# Fitting an antibody Fv to the helices of a TetR family domain

The C-terminal domain-containing TetR family transcriptional regulator from Actinomycetes posed a mixed chemical problem. Its helices placed acidic side chains beside hydrophobic patches, so a binder had to cover greasy surface without leaving carboxylates buried and unpaired. All structures and binding effects here were computed, not measured, and may be mistaken.

Target: MANLADFDSRPGQVRDALSRQHRDWLALIESELRHAVDAGEIAELDTGLVAFQIDAVLAAANTALRLGDEDAVDKVRRVVDGFLAPPR

Starting Fv: VH: EVQLVESGGALVQPGRSLRLSCAASGFPFELFSMHWVRQAPGKGLEWVSGIYWLKDFKGYADSVKGRFTISRDNAKNSLYLQVNSLRAEDTALYYCVKEAPPSGMFDDDDLYKNYWGQGTLVTVSS VL: DIVMTQFPLSLPVTPGEPASISCRSSQSLLNSYGANLLDWYLQKPGQSPQLLIYLASNRASGVPDRFSGSGSGTDFTLKISRVEAEDVGVYYCMQSLKRYTFGQGTRLEIK

Folding the sequences together gives this model.
């Protein structure tokens, strides 16, 4: 992952490219949520909002991994399980 | 280097069952969504089933729902497809597919590609 | 189910000339983030498919810049600015908004 600090003061073209990359990332997460809802694996939810929440959790996990917390992947799975409800 | 090696395809009679396997290497397997895609001889591509890194949720094409079961074993880096009640129209080369990651956790490298195996052939004939 | 329709199904081209392949979906492929969930694949003779373009317009890693994708909603185009012999194969579009559906394929051949 590119160092975000390297882009904070750059021209608008670089900032726009990073924004598109992040949007595309969120869209891929939302796509997986939509597939799970459509398959009946989880209850209907705001896929855009939950994608944002999952992105935030993954960002935290990336930081934790870089600081040596080898349990970060398991923490992501446990936190995400808390966001997702089975269908009624 | 990412590698996907499928196995378990065979020539079988209608109504029989097979278990297809895909041995994966070169990436942290449990963090990636995986799929089966098939291609009948001389025909186009058809998505069959997927299993998502997110809580291992599973999806199936309508043509196989109720007959096929996807699963994964993260300890063995292996993806499976149990194919039951096989029909002539299930004859195809079955590809194991690694989806590009839904996560920005990884630095730029080969992990941000979709990868396909060579396929394993299932032939269903009387 | 979202139906994906490709045009043309067969595309003979002269090396060095441009090529264009169209893909139409039965419903819009935009999601809530404004991304078009449409990918393009190439299957070269005797090979497994390979990703060319994801999310309508992003080239996958290692794909030459002569390949470009465009379009939004229901109508999408893959363009090859100058066809080379190595571009021969079958091109598929695929939607990922609701499960996954491939188009029928477009066979690109050198004439």

Numbering is sequential along each chain. Binder residues carry VH or VL, and unlabelled residues belong to the target. Each candidate was built on the running best and compared with it.

## VH P to L at position 102; VL N to M at 31 and R to Y at 99

This candidate was disfavored by the calculation. Originally, VH P102 lay against W25 and I29, VL N31 hydrogen-bonded to A27 and E30, and the VL R99 backbone bonded to H35. The mutant could not be placed reliably, leaving the cause unclear.

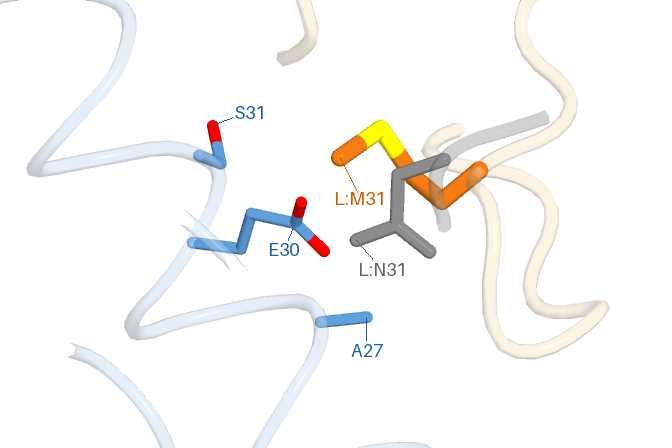
VL N to M at position 31, with the old side chain gray, the new orange, and target A27, E30 and S31 blue. These views use one predicted model apiece and draw its polar contacts as dashes; the text counts only contacts that most of the models share.

## VL N to M at position 31, A to S at 35 and L to R at 97

Computed binding went up, and all three mutations were kept. VL S35 hydrogen-bonded to the R23 and D24 backbones and the D24 side chain, which alanine had only grazed. VL M31 traded hydrogen bonds for packing across A27 and E30, while VL R97 stayed peripheral. The new hydroxyl plausibly helped, though it was not tested alone.

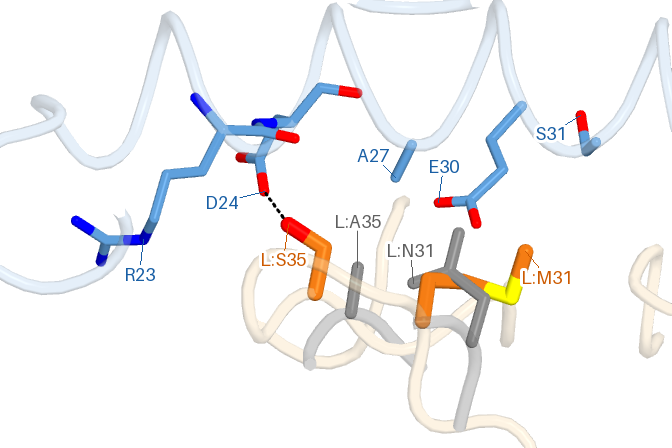
VL N to M at position 31 and A to S at 35, near R23, D24, A27 and E30.

## VL L to S at position 55, N to Y at 58 and Y to L at 100

The candidate scored below the running best. VL S55 bonded to D24 but gave up leucine's packing on L28, VL Y58 left D24 for R20, and VL L100 lost H35. Reduced surface coverage may have outweighed the new contacts.

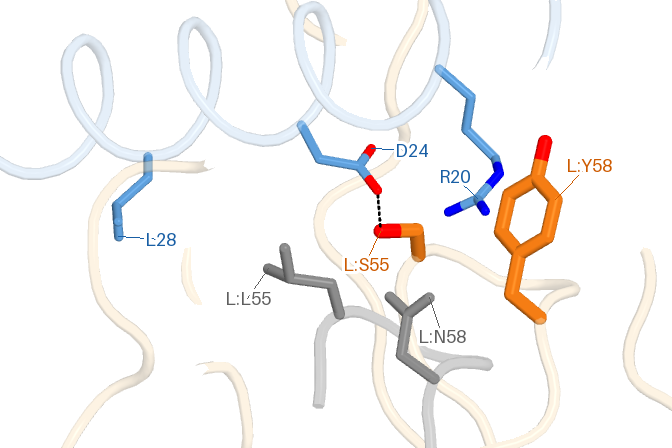
VL L to S at position 55 and N to Y at 58, near R20, D24 and L28.

## VL M to Q at position 31, S to D at 32 and Y to W at 100

Predicted binding fell sharply, and no dependable complex emerged. VL S32 had bonded to E30 through both backbone and hydroxyl. Aspartate could have repelled that carboxylate, although the other mutations might also have hurt.

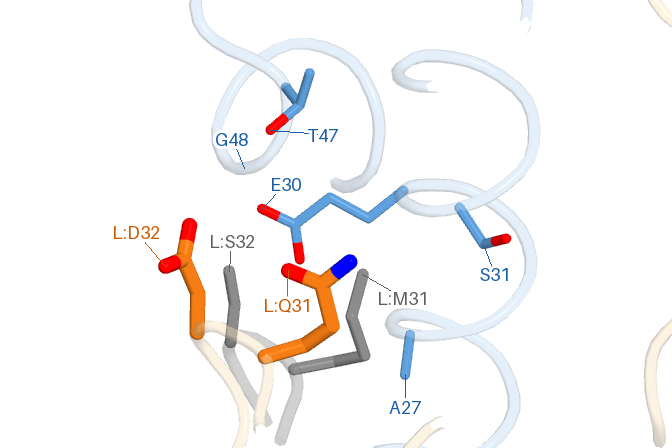
VL M to Q at position 31 and S to D at 32, near A27, E30 and S31.

## VH P to M at position 102; VL K to G at 98

Computed binding was essentially unchanged, so neither was kept. VH M102 lost proline's packing on L28 and I29 and merely brushed W25. VL G98 gained a backbone bond to H35 as VL R99 lost its own.

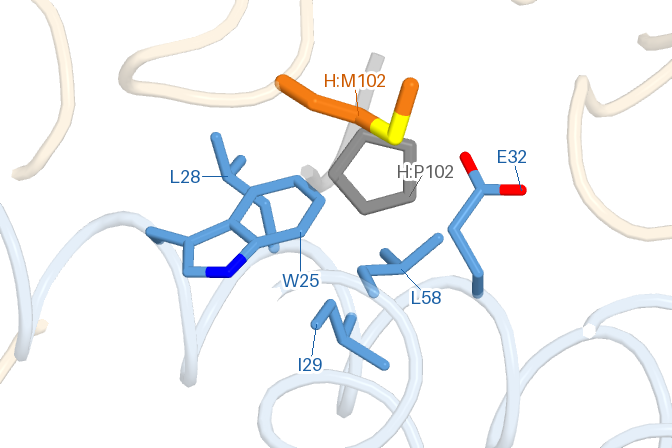
VH P to M at position 102, near W25, L28 and I29.

## VH G to Q at position 104; VL R to Y at 99

This pair was predicted to stabilize the complex and was carried forward. Where glycine had offered almost nothing, VH Q104 reached W25, L58 and A59 and hydrogen-bonded to D55 and N62. VL Y99 kept the backbone bond to H35 and added ring packing. Either could have supplied the gain.

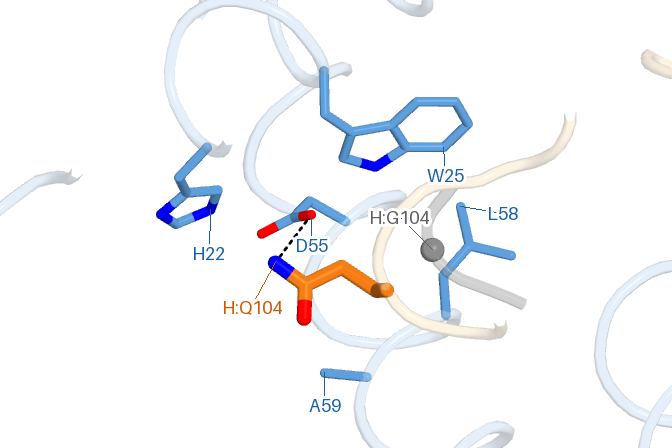
VH G to Q at position 104, near W25, D55, L58 and A59.

## VH L to G at position 54, F to A at 57 and S to N at 103

The calculation strongly disfavored this candidate and gave no trustworthy placement. VH L54 had covered E32, L33 and L84, and VH F57 had covered A36, E41, I42 and L84. Truncating both probably stripped away hydrophobic packing, while the effect of VH N103 remained unknown.

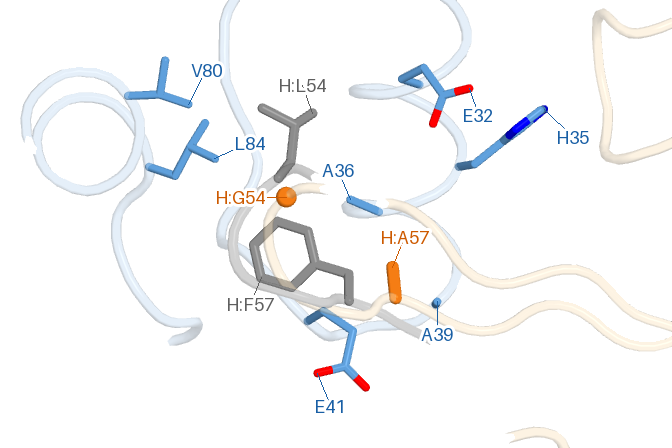
VH L to G at position 54 and F to A at 57, near E32, A36, E41 and L84.

## VH S to V at position 33

Valine scored level with the running best and was not adopted. The serine's hydrogen bond to E32 vanished, along with VH W53 contacts, while VL S96 gained a backbone bond to S31. The hydroxyl seemed dispensable here.

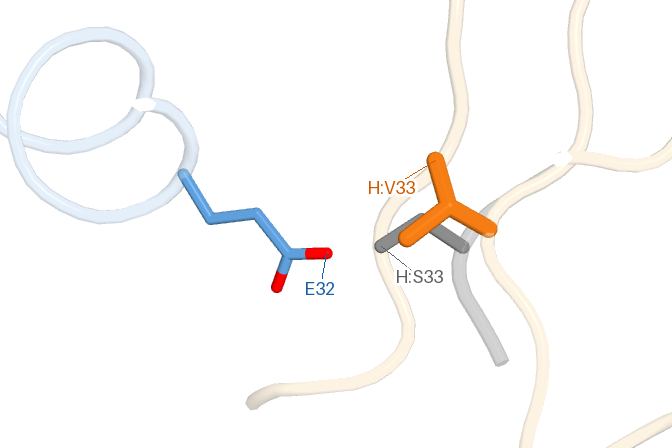
VH S to V at position 33, beside E32.

## VH L to D at position 54 and D to N at 108; VL S to D at 35

This candidate was predicted to bind far more weakly, with no reliable structure. The new carboxylates replaced residues touching E32 and D24, making charge repulsion a reasonable suspect. VH D108 had made no lasting contact.

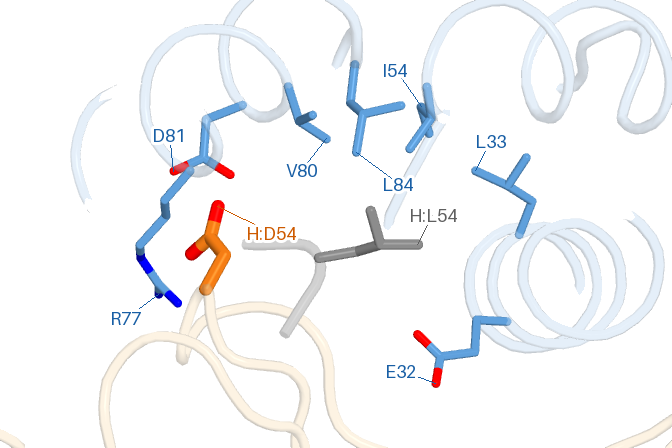
VH L to D at position 54, laid onto the earlier pose near E32, L33 and L84.

## VH P to L at position 102

Leucine was favored by the calculation and joined the running best. Proline had touched W25 and L58, whereas the longer, branched side chain settled against L28, I29 and E32, apparently a better fit. Every mutation of the disfavored first candidate had now been accepted, suggesting that context mattered.

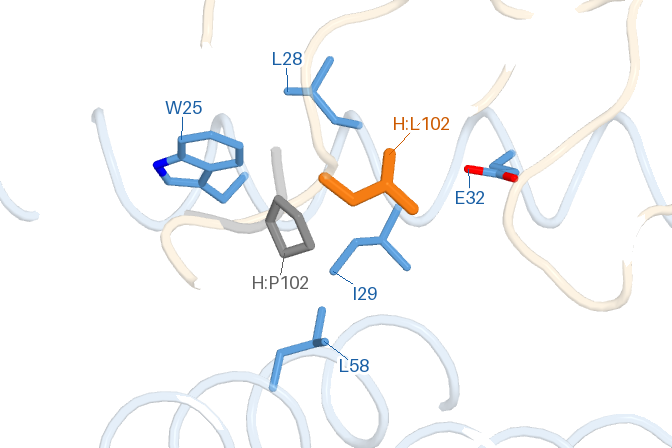
VH P to L at position 102, near W25, L28, I29 and E32.

## VL S to N at position 35

Computed binding dropped steeply. Asparagine still bonded to the D24 side chain and packed on R23 and A27, but lost serine's bonds to the helix backbone. VL M31 also lost A27, and VL L55 lost L28, suggesting that the larger amide displaced its neighbors.

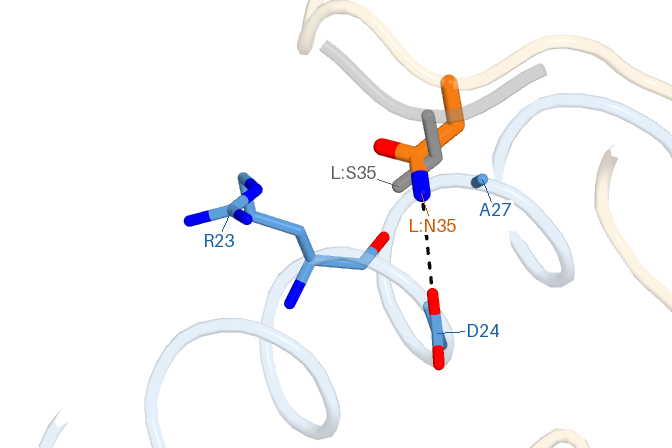
VL S to N at position 35, near R23, D24 and A27.

## VH L to I at position 54, A to V at 100 and M to L at 105

Predicted to bind more tightly, this candidate became the running best. VH I54 lost L84 but added a backbone bond to E32. VH L105 packed on L58, A61 and N62 where methionine had sat loosely, and VH V100 only skimmed L28. A salt bridge also formed between VH D56 and R77. Better shape matching was plausible, but no mutation was isolated.

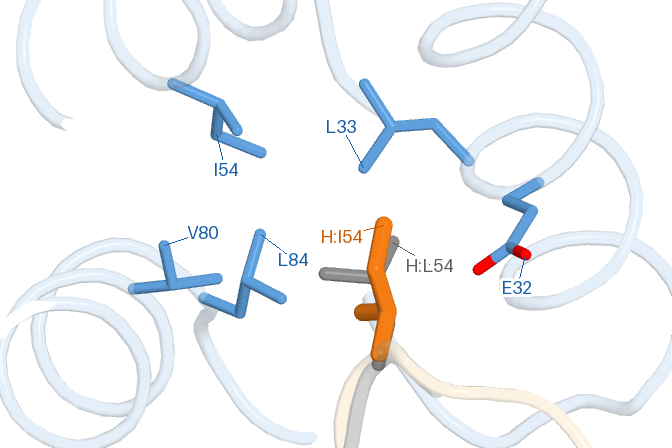
VH L to I at position 54, near E32, L33 and L84.

## VL Y to D at position 33 and L to H at 55

These mutations were predicted to destabilize the complex greatly, leaving its geometry uncertain. VL Y33 had rested on R23, L26 and G48 and bonded to the G48 backbone, while VL L55 had covered D24 and L28. More polar replacements probably suited those surfaces poorly.

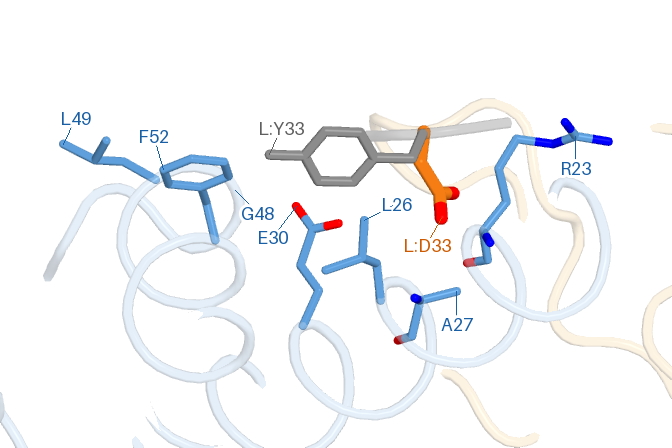
VL Y to D at position 33, near R23, L26, E30 and G48.

## VH I to V at position 54 and F to G at 57; VL N to Y at 58

The candidate scored far below the running best. VH V54 preserved isoleucine's contacts, but VH G57 abandoned the ring's packing on H35, A36, A39 and E41, perhaps the main cost. VL Y58 exchanged a D24 hydrogen bond for packing, and the R77 salt bridge disappeared.

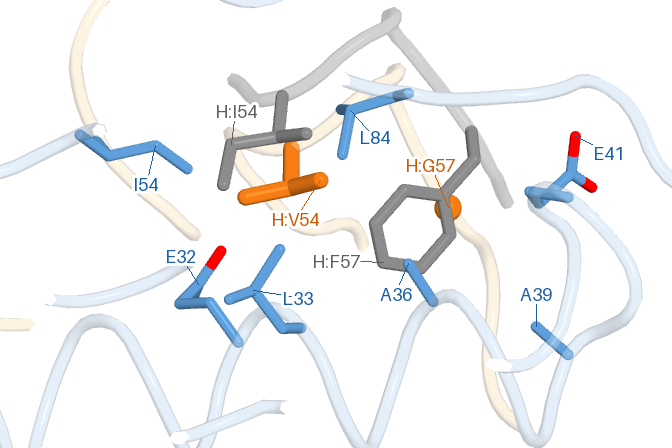
VH I to V at position 54 and F to G at 57, near E32, A36, A39 and E41.

## VH L to P at position 102

With proline restored, computed binding went down. It retained L28 and I29 but missed E32, which also lost its bond to VH I54 and lay near the like-charged VH E99. Leucine's advantage may have involved the arrangement around E32.

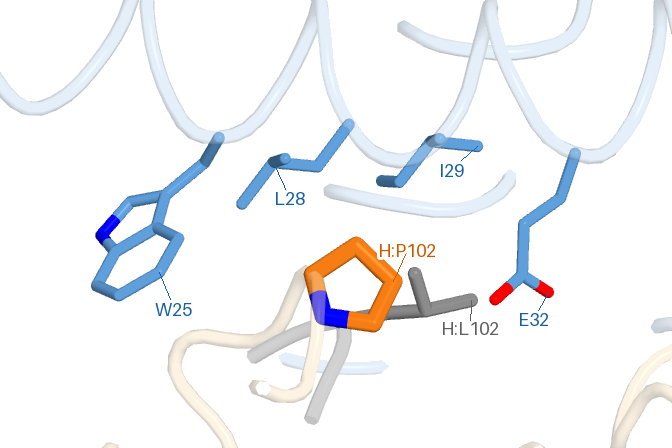
VH L to P at position 102, near L28, I29 and E32.

## VL S to N at position 35, N to H at 58 and R to L at 97

This set was heavily disfavored by the calculation. VL H58 maintained a bond to D24, and VL L97 remained marginal. VL N35 again lost the R23 backbone bond, and neighboring packing on A27 and L28 disappeared, echoing the single mutant and making it the likeliest cause.

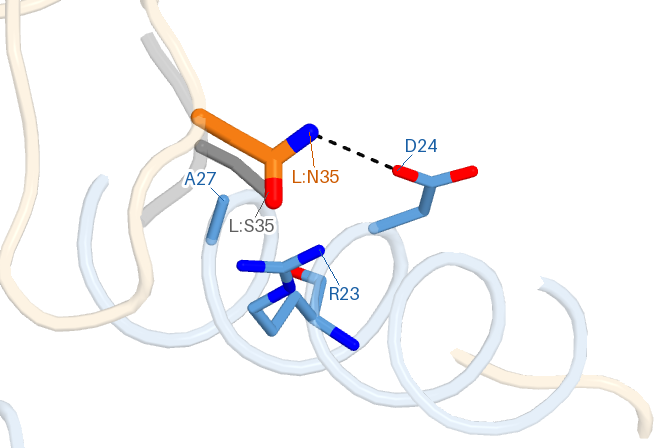
VL S to N at position 35, beside R23, D24 and A27.

## VH S to A at position 103; VL L to M at 55 and S to T at 96

The candidate was predicted to bind more weakly. All three positions kept their partners, so direct contacts did not explain the decline. Elsewhere, packing on A39 and S31 was lost while hydrogen bonds to H35 appeared.

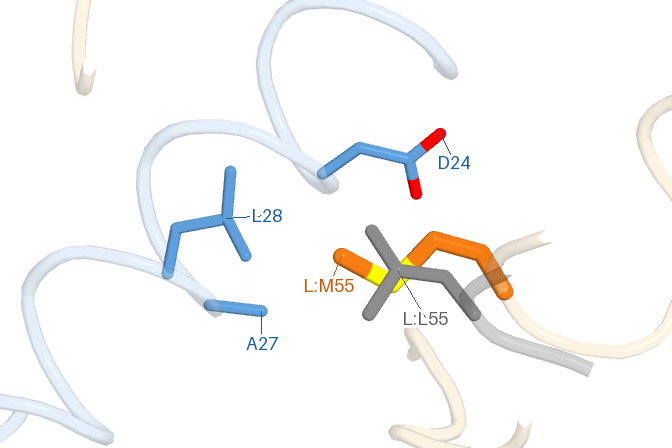
VL L to M at position 55, near D24, A27 and L28.

## The overall best and what this target wanted

The twelfth candidate finished best, with computed binding far above the start. It carried VH I54, V100, L102, Q104 and L105, plus VL M31, S35, R97 and Y99.

Final Fv: VH: EVQLVESGGALVQPGRSLRLSCAASGFPFELFSMHWVRQAPGKGLEWVSGIYWIKDFKGYADSVKGRFTISRDNAKNSLYLQVNSLRAEDTALYYCVKEVPLSQLFDDDDLYKNYWGQGTLVTVSS VL: DIVMTQFPLSLPVTPGEPASISCRSSQSLLMSYGSNLLDWYLQKPGQSPQLLIYLASNRASGVPDRFSGSGSGTDFTLKISRVEAEDVGVYYCMQSRKYYTFGQGTRLEIK

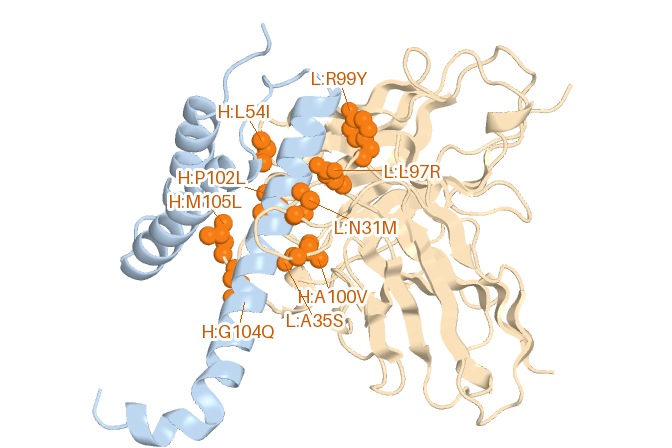
The final complex, with the target pale blue, the binder pale orange and mutated side chains as orange spheres.

The predictions favored hydrophobic coverage from VH. The clearest case was VH L102 against L28, I29 and E32. Grouped mutations also supported a branched aliphatic residue at VH 54, an aromatic ring at VH 57, and VH Q104 and L105 reaching toward W25 and L58.

In VL, they favored a small hydroxyl at position 35, beside R23 and D24, where even asparagine was costly. Less directly, they supported hydrogen bonding from VL S32 and N58 to the target's carboxylates, VL L55 over L28, VL Y33 against L26 and G48, and VL Y99 and Y100 around H35.

The calculation disfavored candidates that truncated the large packing residues or introduced aspartate facing the acidic helix bearing D24, E30 and E32.